# Side-chain changes at the interface between a nanobody and a HicA family toxin

The target is a bacterial HicA family toxin from a type II toxin-antitoxin system, and the binder is a 121-residue nanobody (VHH).

Target sequence: MAKLPRLKAQEAEKLLLKAGFKMVRSKGSHRIYRKGERRIIVPFHTSKTLHPKIVKQILKSIND

Starting nanobody sequence: EVQLVESGGGVVQPGGSLRLSCAASGFTLSDDLNYWYRQAAGIERELIASINTDGDTDYVKSVKGRFTISRDNSENTMYLQMNSLRAEDTGLYYCATLRRDPSTGKIILHWGQGTLVTVSS

Folding the sequences together gives this model.
């Protein structure tokens, strides 16, 4: 079984936008994306990679 | 047809170097997120390096400073330069791309077949 990919916030944003999500608001360093009832929050802290739990949530939401 | 083909694996002594290649066809590497993974015997595949659409790179701690991922967009090929090789670097090395599967619409990892690297005395 392949391991989870690493994503930075900017890379996650590109995937979300391509999947039809729209950025609906910014709250501090967090950006909130929606597609219908689906909602994803992405933290934009520095140039570090996203926590694996957030990467899982993003891919699950894009693929559901 | 989307394909990733790794090459450049072989047998090398500790402290040596190898350069792996991953040639892509059927899509443009620079449009997607690209990765190198490796798999030692009895262990699950582990991510070791990444390069994004802007060319930014990242590495896991165990290879940082020894391995360099790069991409030649004109050749649609990415590389892994491996220096200061150690016995624990032995394994099957895979390139992977995170991209949308057009038949399902899902974003998944697409894999090559792997190239074997053996670091032995």
């Amino acid at each position: 079984m392949a391991k989870l990919p690493r994503l930075k916030a900017q890379e996650a944003e590109k995937l979300l936008l391509k999947a039809g999500f729209k950025m609906v608001r910014s709250k501090g360093s967090h950006r909130i994306y929606r597609k219908g009832e689906r909602r994803i929050i992405v933290p934009f802290h520095t140039s570090k990679t996203l926590h694996p739990k957030i990467v899982k949530q993003i891919l699950k939401s894009i693929n559901d | 047809e989307v394909q990733l083909v790794e090459s450049g694996g072989g047998v090398v002594q500790p402290g040596g170097s190898l350069r792996l290649s991953c040639a892509a066809s059927g899509f443009t590497l620079s449009d997607d997120l690209n990765y190198w993974y490796r798999q030692a015997a009895g262990i699950e595949r582990e991510l070791i390096a990444s390069i994004n659409t802007d060319g930014d790179t990242d590495y896991v701690k165990s290879v940082k400073g020894r391995f360099t991922i790069s991409r030649d967009n004109s050749e649609n090929t990415m590389y892994l330069q491996m220096n200061s090789l150690r016995a624990e670097d032995t394994g099957l090395y895979y390139c992977a791309t995170l991209r949308r599967d057009p038949s399902t619409g899902k974003i998944i990892l697409h894999w090559g077949q792997g190239t074997l690297v053996t670091v032995s005395s």

The site combines a loop near the toxin's N-terminus, containing Lys3, Pro5, Arg6 and Lys8, with helical surface that includes Glu11, Lys14, Ile62 and Asn63. The starting nanobody meets it with all three complementarity-determining regions (CDRs) and part of its framework. Residues are numbered sequentially along each chain, not by an antibody scheme.

All structures and binding changes described here are computational predictions, not experimental observations. Each round makes a change to the current lead, the best design so far, and is judged against it.

## Round 1: p.Tyr59Trp

The CDR2 change p.Tyr59Trp is expected to leave affinity about the same. Tyr59 only grazes the toxin's Arg6. The tryptophan variant makes a backbone hydrogen bond to that arginine, while the nanobody's Tyr37 loses its bond to the backbone of toxin Lys3. Gain and loss may offset each other, and the starting design remains the current lead.

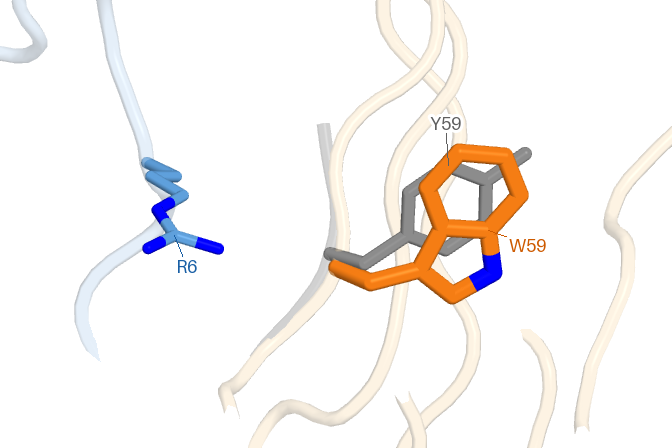
The p.Tyr59Trp change beside toxin Arg6, with the old side chain in gray, the new one in orange and the target residue in blue. Here and below, any dashes link polar atoms that lie close in one sampled model; the text follows the consensus of the predictions, so the two can differ.

## Round 2: p.Leu98Ala

With p.Leu98Ala in CDR3, the nanobody is predicted to bind much worse. Leu98 rests against the toxin's Pro5, a nonpolar ring within a highly charged loop. The alanine variant cannot be placed reliably on the target, so its contacts are unknown, but a methyl group is probably too short to fill the space that leucine leaves. Leu98 is retained.

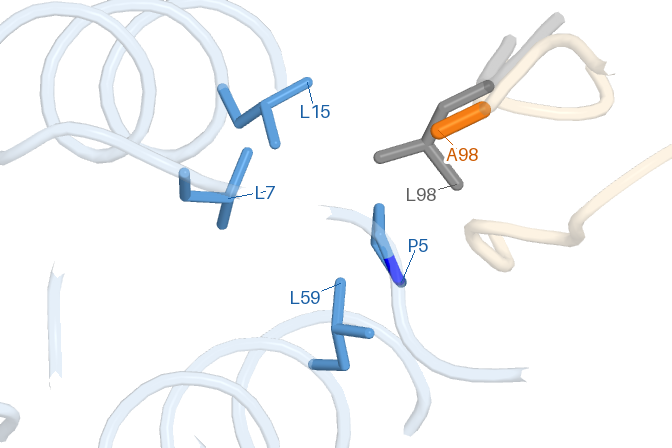
The p.Leu98Ala change with toxin Pro5, Leu7, Leu15 and Leu59.

## Round 3: p.Ile107Leu

The change p.Ile107Leu, also in CDR3, is expected to enhance affinity. Isoleucine lies against toxin Ile62 and forms a backbone hydrogen bond to Asn63. Leucine preserves both interactions and also reaches the toxin's Leu15. Because the two side chains are isomers, the benefit probably comes from shape: branching farther from the backbone seems to suit this hydrophobic helical surface. The variant becomes the current lead.

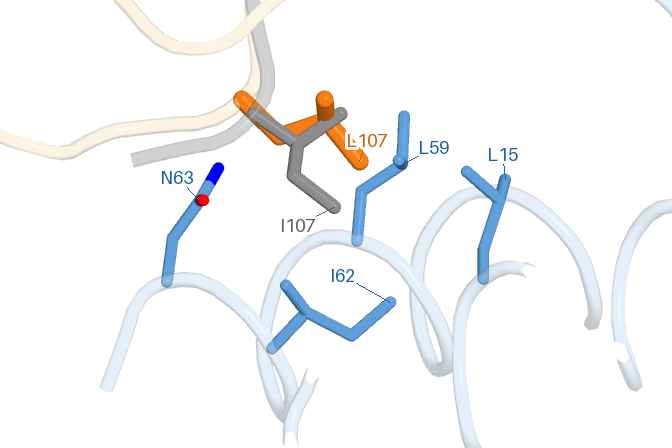
The p.Ile107Leu change with toxin Leu15, Leu59, Ile62 and Asn63.

## Round 4: p.Leu107Gly

A variant carrying p.Leu107Gly is expected to be a much weaker binder. Glycine has no side chain to replace the packing against toxin Leu15 and Ile62, and its flexibility may also loosen the CDR3 backbone that bonds to Asn63. Both explanations are inferences, since no dependable bound arrangement emerges for this variant. Leu107 stays.

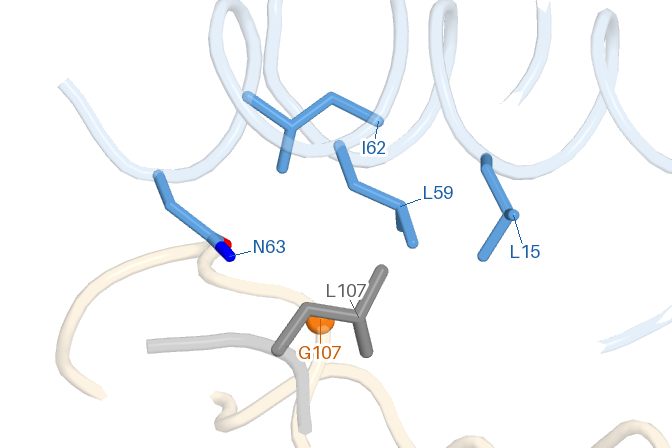
Toxin Leu15, Leu59, Ile62 and Asn63 around the p.Leu107Gly change.

## Round 5: p.Asp54Trp

Predicted binding is essentially unaltered by p.Asp54Trp in CDR2. Aspartate forms a salt bridge with toxin Lys14, whereas tryptophan lies across Gln10, Glu11 and Lys14, and the neighboring nanobody residue Thr53 gains a hydrogen bond to that lysine. Broader packing and the added bond appear to compensate for the lost charge pair without surpassing it. The current lead keeps Asp54.

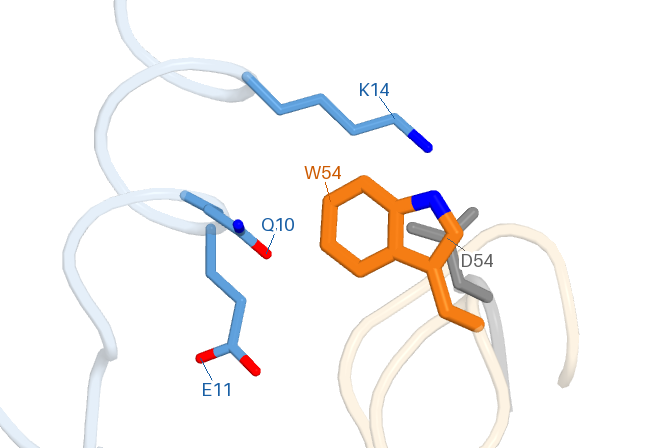
The p.Asp54Trp change with toxin Gln10, Glu11 and Lys14.

## Round 6: p.Leu98Trp

The CDR3 change p.Leu98Trp is expected to reduce affinity sharply. Tryptophan keeps leucine's contact with toxin Pro5 and extends to Leu15 and Leu59. Elsewhere, the nanobody's Asp32 gains a salt bridge to toxin Lys18 and its Thr53 a hydrogen bond to Lys14, although its Tyr37 no longer lies against Lys3.

These mostly added contacts do not explain the result. Since alanine also fares badly here, the position may need a side chain close to leucine in size and shape. The change is discarded.

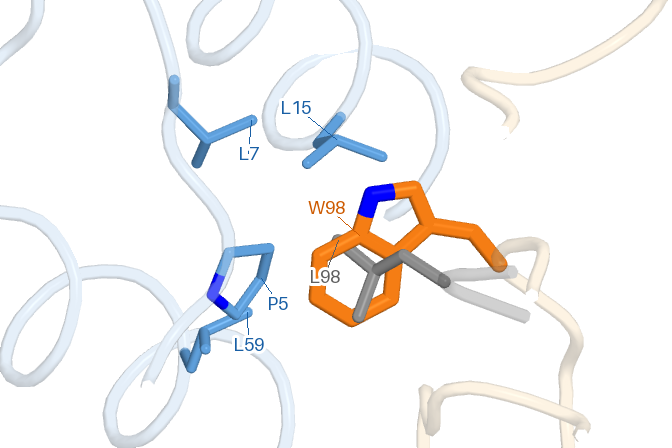
Toxin Pro5, Leu7, Leu15 and Leu59 around the p.Leu98Trp change.

## Round 7: p.Asn52Lys

After p.Asn52Lys in CDR2, the nanobody is predicted to bind far worse. Asn52 touches toxin Glu11 and hydrogen-bonds to it. Lysine keeps the packing and forms a salt bridge with Glu11, but brings its positive charge close to toxin Lys8, and the bridge between nanobody Asp54 and toxin Lys14 disappears. Repulsion and local rearrangement plausibly outweigh the new attraction, a hazard wherever opposite charges sit close together on a target. Asn52 is kept.

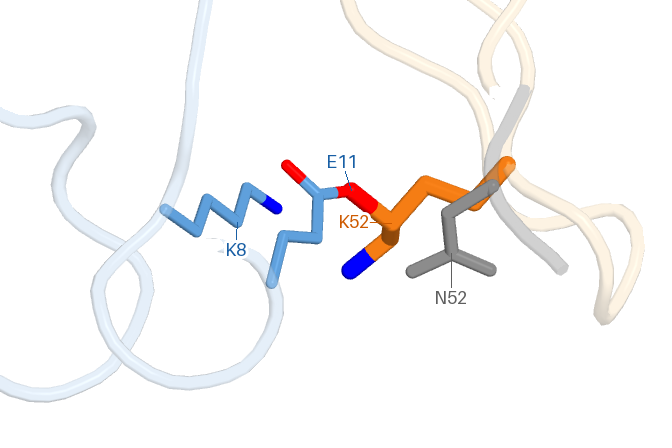
The p.Asn52Lys change beside toxin Lys8 and Glu11.

## Round 8: p.Asp58Tyr

The CDR2 variant p.Asp58Tyr is expected to be a stronger binder. Aspartate forms a salt bridge with toxin Arg6 and touches Lys8; tyrosine instead lies against Arg6, and aromatic rings generally pair well with arginine's flat, cationic group.

Other nanobody contacts shift too. Glu44 and Asp56 gain salt bridges to toxin Lys3 and Lys8, respectively, and Leu109 meets Lys3, while Tyr37 loses its packing and hydrogen bond there. The benefit may therefore extend beyond the ring itself. Tyr58 joins Leu107 in the current lead.

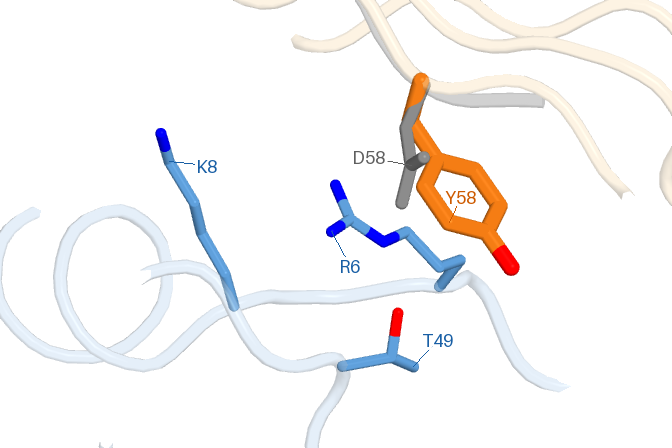
The p.Asp58Tyr change with toxin Arg6, Lys8 and Thr49.

## Round 9: p.Ser50Asp

With p.Ser50Asp in CDR2, the nanobody is predicted to bind better. Serine scarcely reaches toxin Arg6, whereas aspartate forms a salt bridge with it, the likely source of the gain. The arginine thus recovers the kind of acidic partner that position 58 previously supplied, while keeping its aromatic neighbor. The current lead now carries Asp50, Tyr58 and Leu107.

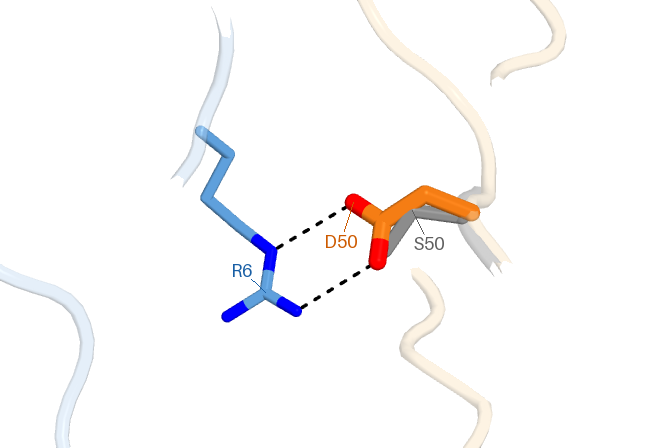
The p.Ser50Asp change beside toxin Arg6.

## Round 10: p.Tyr35Trp

In CDR1, p.Tyr35Trp is expected to reduce affinity greatly. Tyr35 lies against toxin Pro5 and Arg6 and hydrogen-bonds to the Arg6 backbone; tryptophan retains only the Pro5 contact. The nanobody also loses the bond from Tyr37 to the backbone of toxin Leu4 and the salt bridges made by Glu44 and Asp56, although its Arg100 newly touches toxin Ala19. A bulkier ring without the hydroxyl probably disturbs the fit along this loop, and Tyr35 remains.

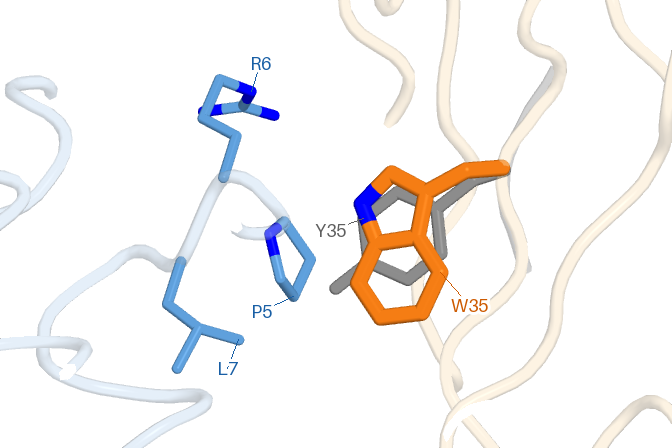
The p.Tyr35Trp change with toxin Pro5, Arg6 and Leu7.

## Round 11: p.Lys106Trp

The CDR3 variant p.Lys106Trp is predicted to bind about as well as the current lead. Lysine and tryptophan both rest against toxin Asn63, and the large ring finds no further partner. This suggests that the contact depends little on positive charge or side-chain shape. The change is not adopted.

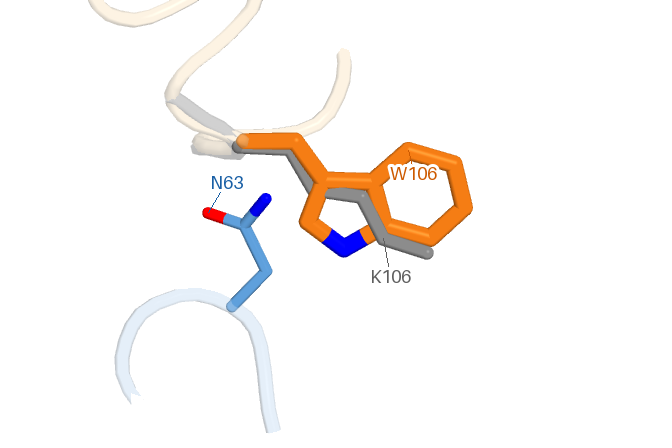
The p.Lys106Trp change beside toxin Asn63.

## Round 12: p.Tyr58Gln

A much weaker binder is expected from p.Tyr58Gln in CDR2. Glutamine touches toxin Lys8 and gives up tyrosine's packing against Arg6. The nanobody also loses the backbone hydrogen bond from Arg45 to toxin Lys3 and the salt bridge from Asp56 to Lys8. As glutamine is also uncharged, tyrosine's advantage over aspartate seems to lie in its ring more than in the removal of a charge. Tyr58 is retained.

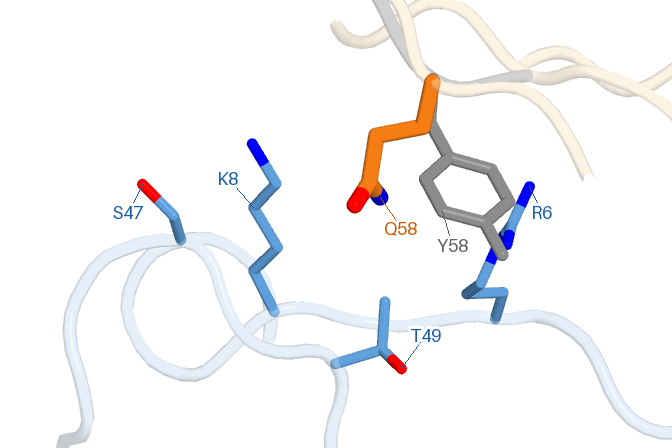
Toxin Arg6, Lys8, Ser47 and Thr49 around the p.Tyr58Gln change.

## Round 13: p.Asp50Met

The nanobody is predicted to bind far worse with p.Asp50Met in CDR2. Methionine touches toxin Glu11 but cannot replace the salt bridge to Arg6. The nanobody's Glu44 and Asp56 lose their bridges as well, and its Arg45 exchanges a backbone hydrogen bond to toxin Lys3 for a close approach of like charges. A new contact between nanobody Tyr58 and toxin Thr49 apparently cannot compensate. A nonpolar side chain seems ill suited to these charged surroundings, and Asp50 stays.

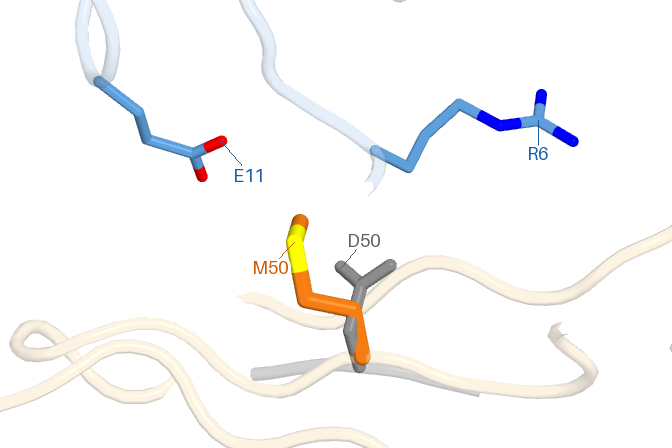
The p.Asp50Met change with toxin Arg6 and Glu11.

## Round 14: p.Asp50Gln

At the same position, p.Asp50Gln is expected to leave affinity roughly unchanged. In place of the salt bridge, glutamine hydrogen-bonds to toxin Arg6, to its backbone and to Glu11, while nanobody Glu44 loses its bridge to toxin Lys3. The contrast with the similarly sized methionine suggests that position 50 needs polar groups able to reach Arg6, though not necessarily a charge. The current lead keeps Asp50.

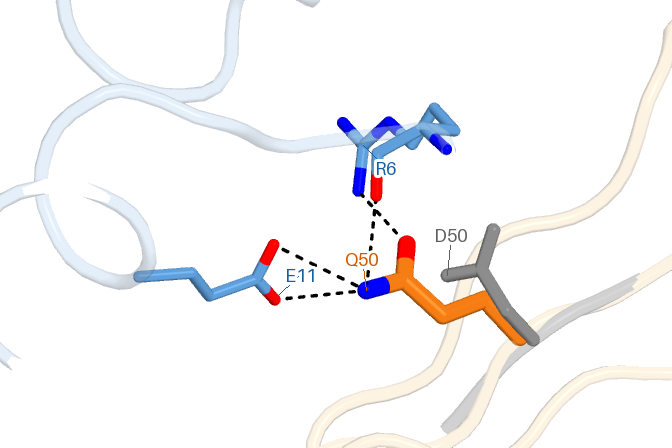
Toxin Arg6 and Glu11 beside the p.Asp50Gln change.

## Round 15: p.Lys106Arg

Little difference in binding is predicted for p.Lys106Arg in CDR3. Arginine preserves lysine's packing against toxin Asn63 and adds a hydrogen bond to that residue's backbone. Such a bond may yield little if it merely replaces one to water, which would fit the position's tolerance of tryptophan. Lys106 remains.

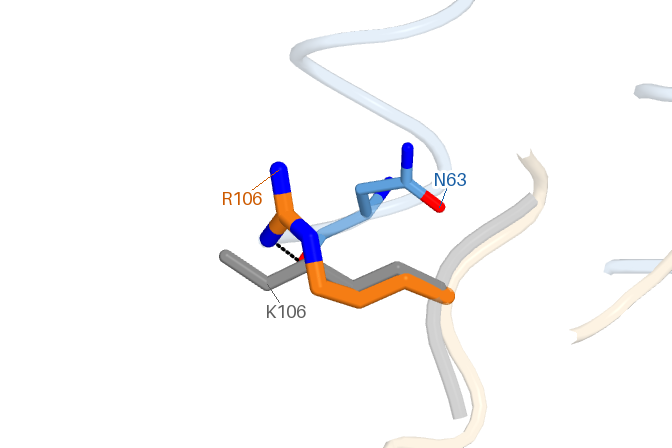
The p.Lys106Arg change beside toxin Asn63.

## Round 16: p.Tyr58Phe

The CDR2 variant p.Tyr58Phe is expected to be a comparable binder to the current lead. Phenylalanine lacks tyrosine's hydroxyl but still lies against toxin Arg6. Together with the poorer predictions for aspartate and glutamine, this points to the aromatic ring as the useful feature at position 58. Tyrosine is kept.

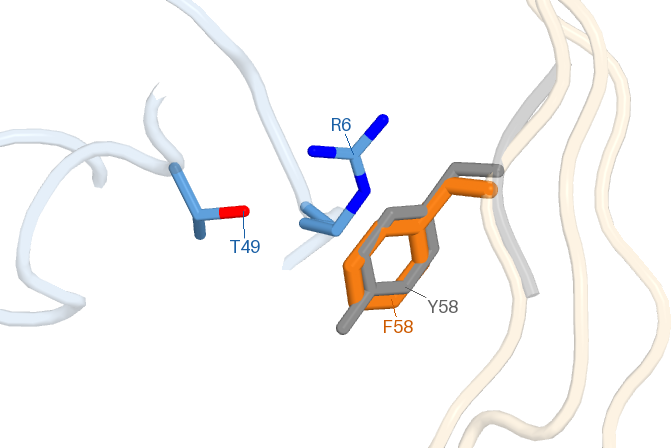
The p.Tyr58Phe change with toxin Arg6 and Thr49.

## Round 17: p.Tyr35Asp

The CDR1 change p.Tyr35Asp is expected to reduce affinity severely. The variant's position on the toxin is too uncertain for contacts to be assigned. Aspartate is probably too short to reproduce tyrosine's hydrogen bond to the backbone of toxin Arg6, and it offers no ring to lay against Pro5. An acid thus need not help simply because the loop it faces is basic. Tyr35 is retained.

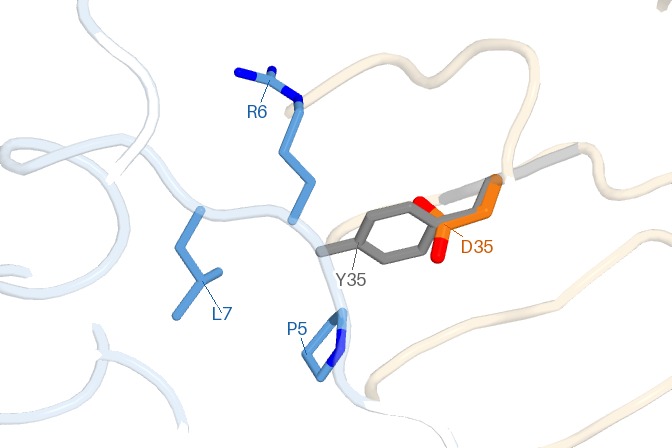
The p.Tyr35Asp variant superimposed on the earlier design's pose, with toxin Pro5, Arg6 and Leu7.

## The design carrying p.Ser50Asp + p.Asp58Tyr + p.Ile107Leu

The best design overall is the lead established in round 9, which combines p.Ser50Asp + p.Asp58Tyr + p.Ile107Leu. It is predicted to bind far better than the starting nanobody, and its interface is modelled with confidence.

Final nanobody sequence: EVQLVESGGGVVQPGGSLRLSCAASGFTLSDDLNYWYRQAAGIERELIADINTDGDTYYVKSVKGRFTISRDNSENTMYLQMNSLRAEDTGLYYCATLRRDPSTGKLILHWGQGTLVTVSS

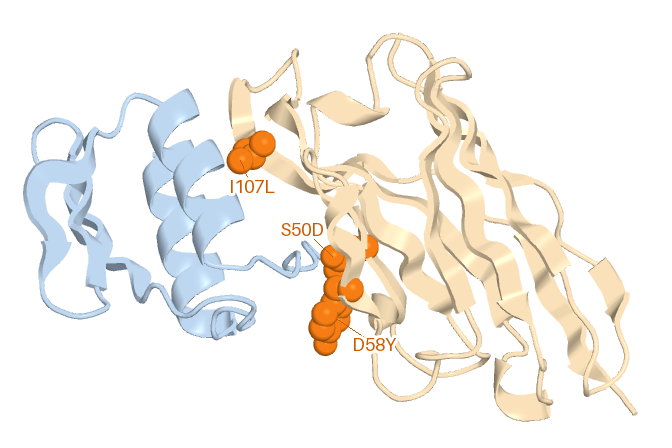
The whole final complex, with the toxin in pale blue, the nanobody in pale orange and the side chains that differ from the start as orange spheres.

## What the predictions favor against this toxin

The predictions favor a binder that surrounds the toxin's Pro5 and Arg6 with complementary chemistry. On the nanobody, this means tyrosine at position 35 for packing and a hydrogen bond to the loop backbone, leucine at 98 against the proline, an aromatic ring at 58 against the arginine, and aspartate or glutamine at 50 as its polar partner. Nanobody Glu44 and Asp56 pair with the flanking toxin Lys3 and Lys8, although neither is tested directly.

On the helices, leucine is the preferred residue among those tried at nanobody position 107, where it covers toxin Leu15, Leu59 and Ile62 in the final model, and the neutral Asn52 suits toxin Glu11. Nanobody positions 54 and 106 accept quite different side chains with little predicted effect.

The predictions argue against truncating the nanobody's Leu98 or Leu107, placing tryptophan at 35 or 98, exchanging the rings at 35 or 58 for smaller polar groups, making position 50 nonpolar, or setting a positive charge at 52 near toxin Lys8. Across this site, matching size and polarity appears to matter more than adding contacts.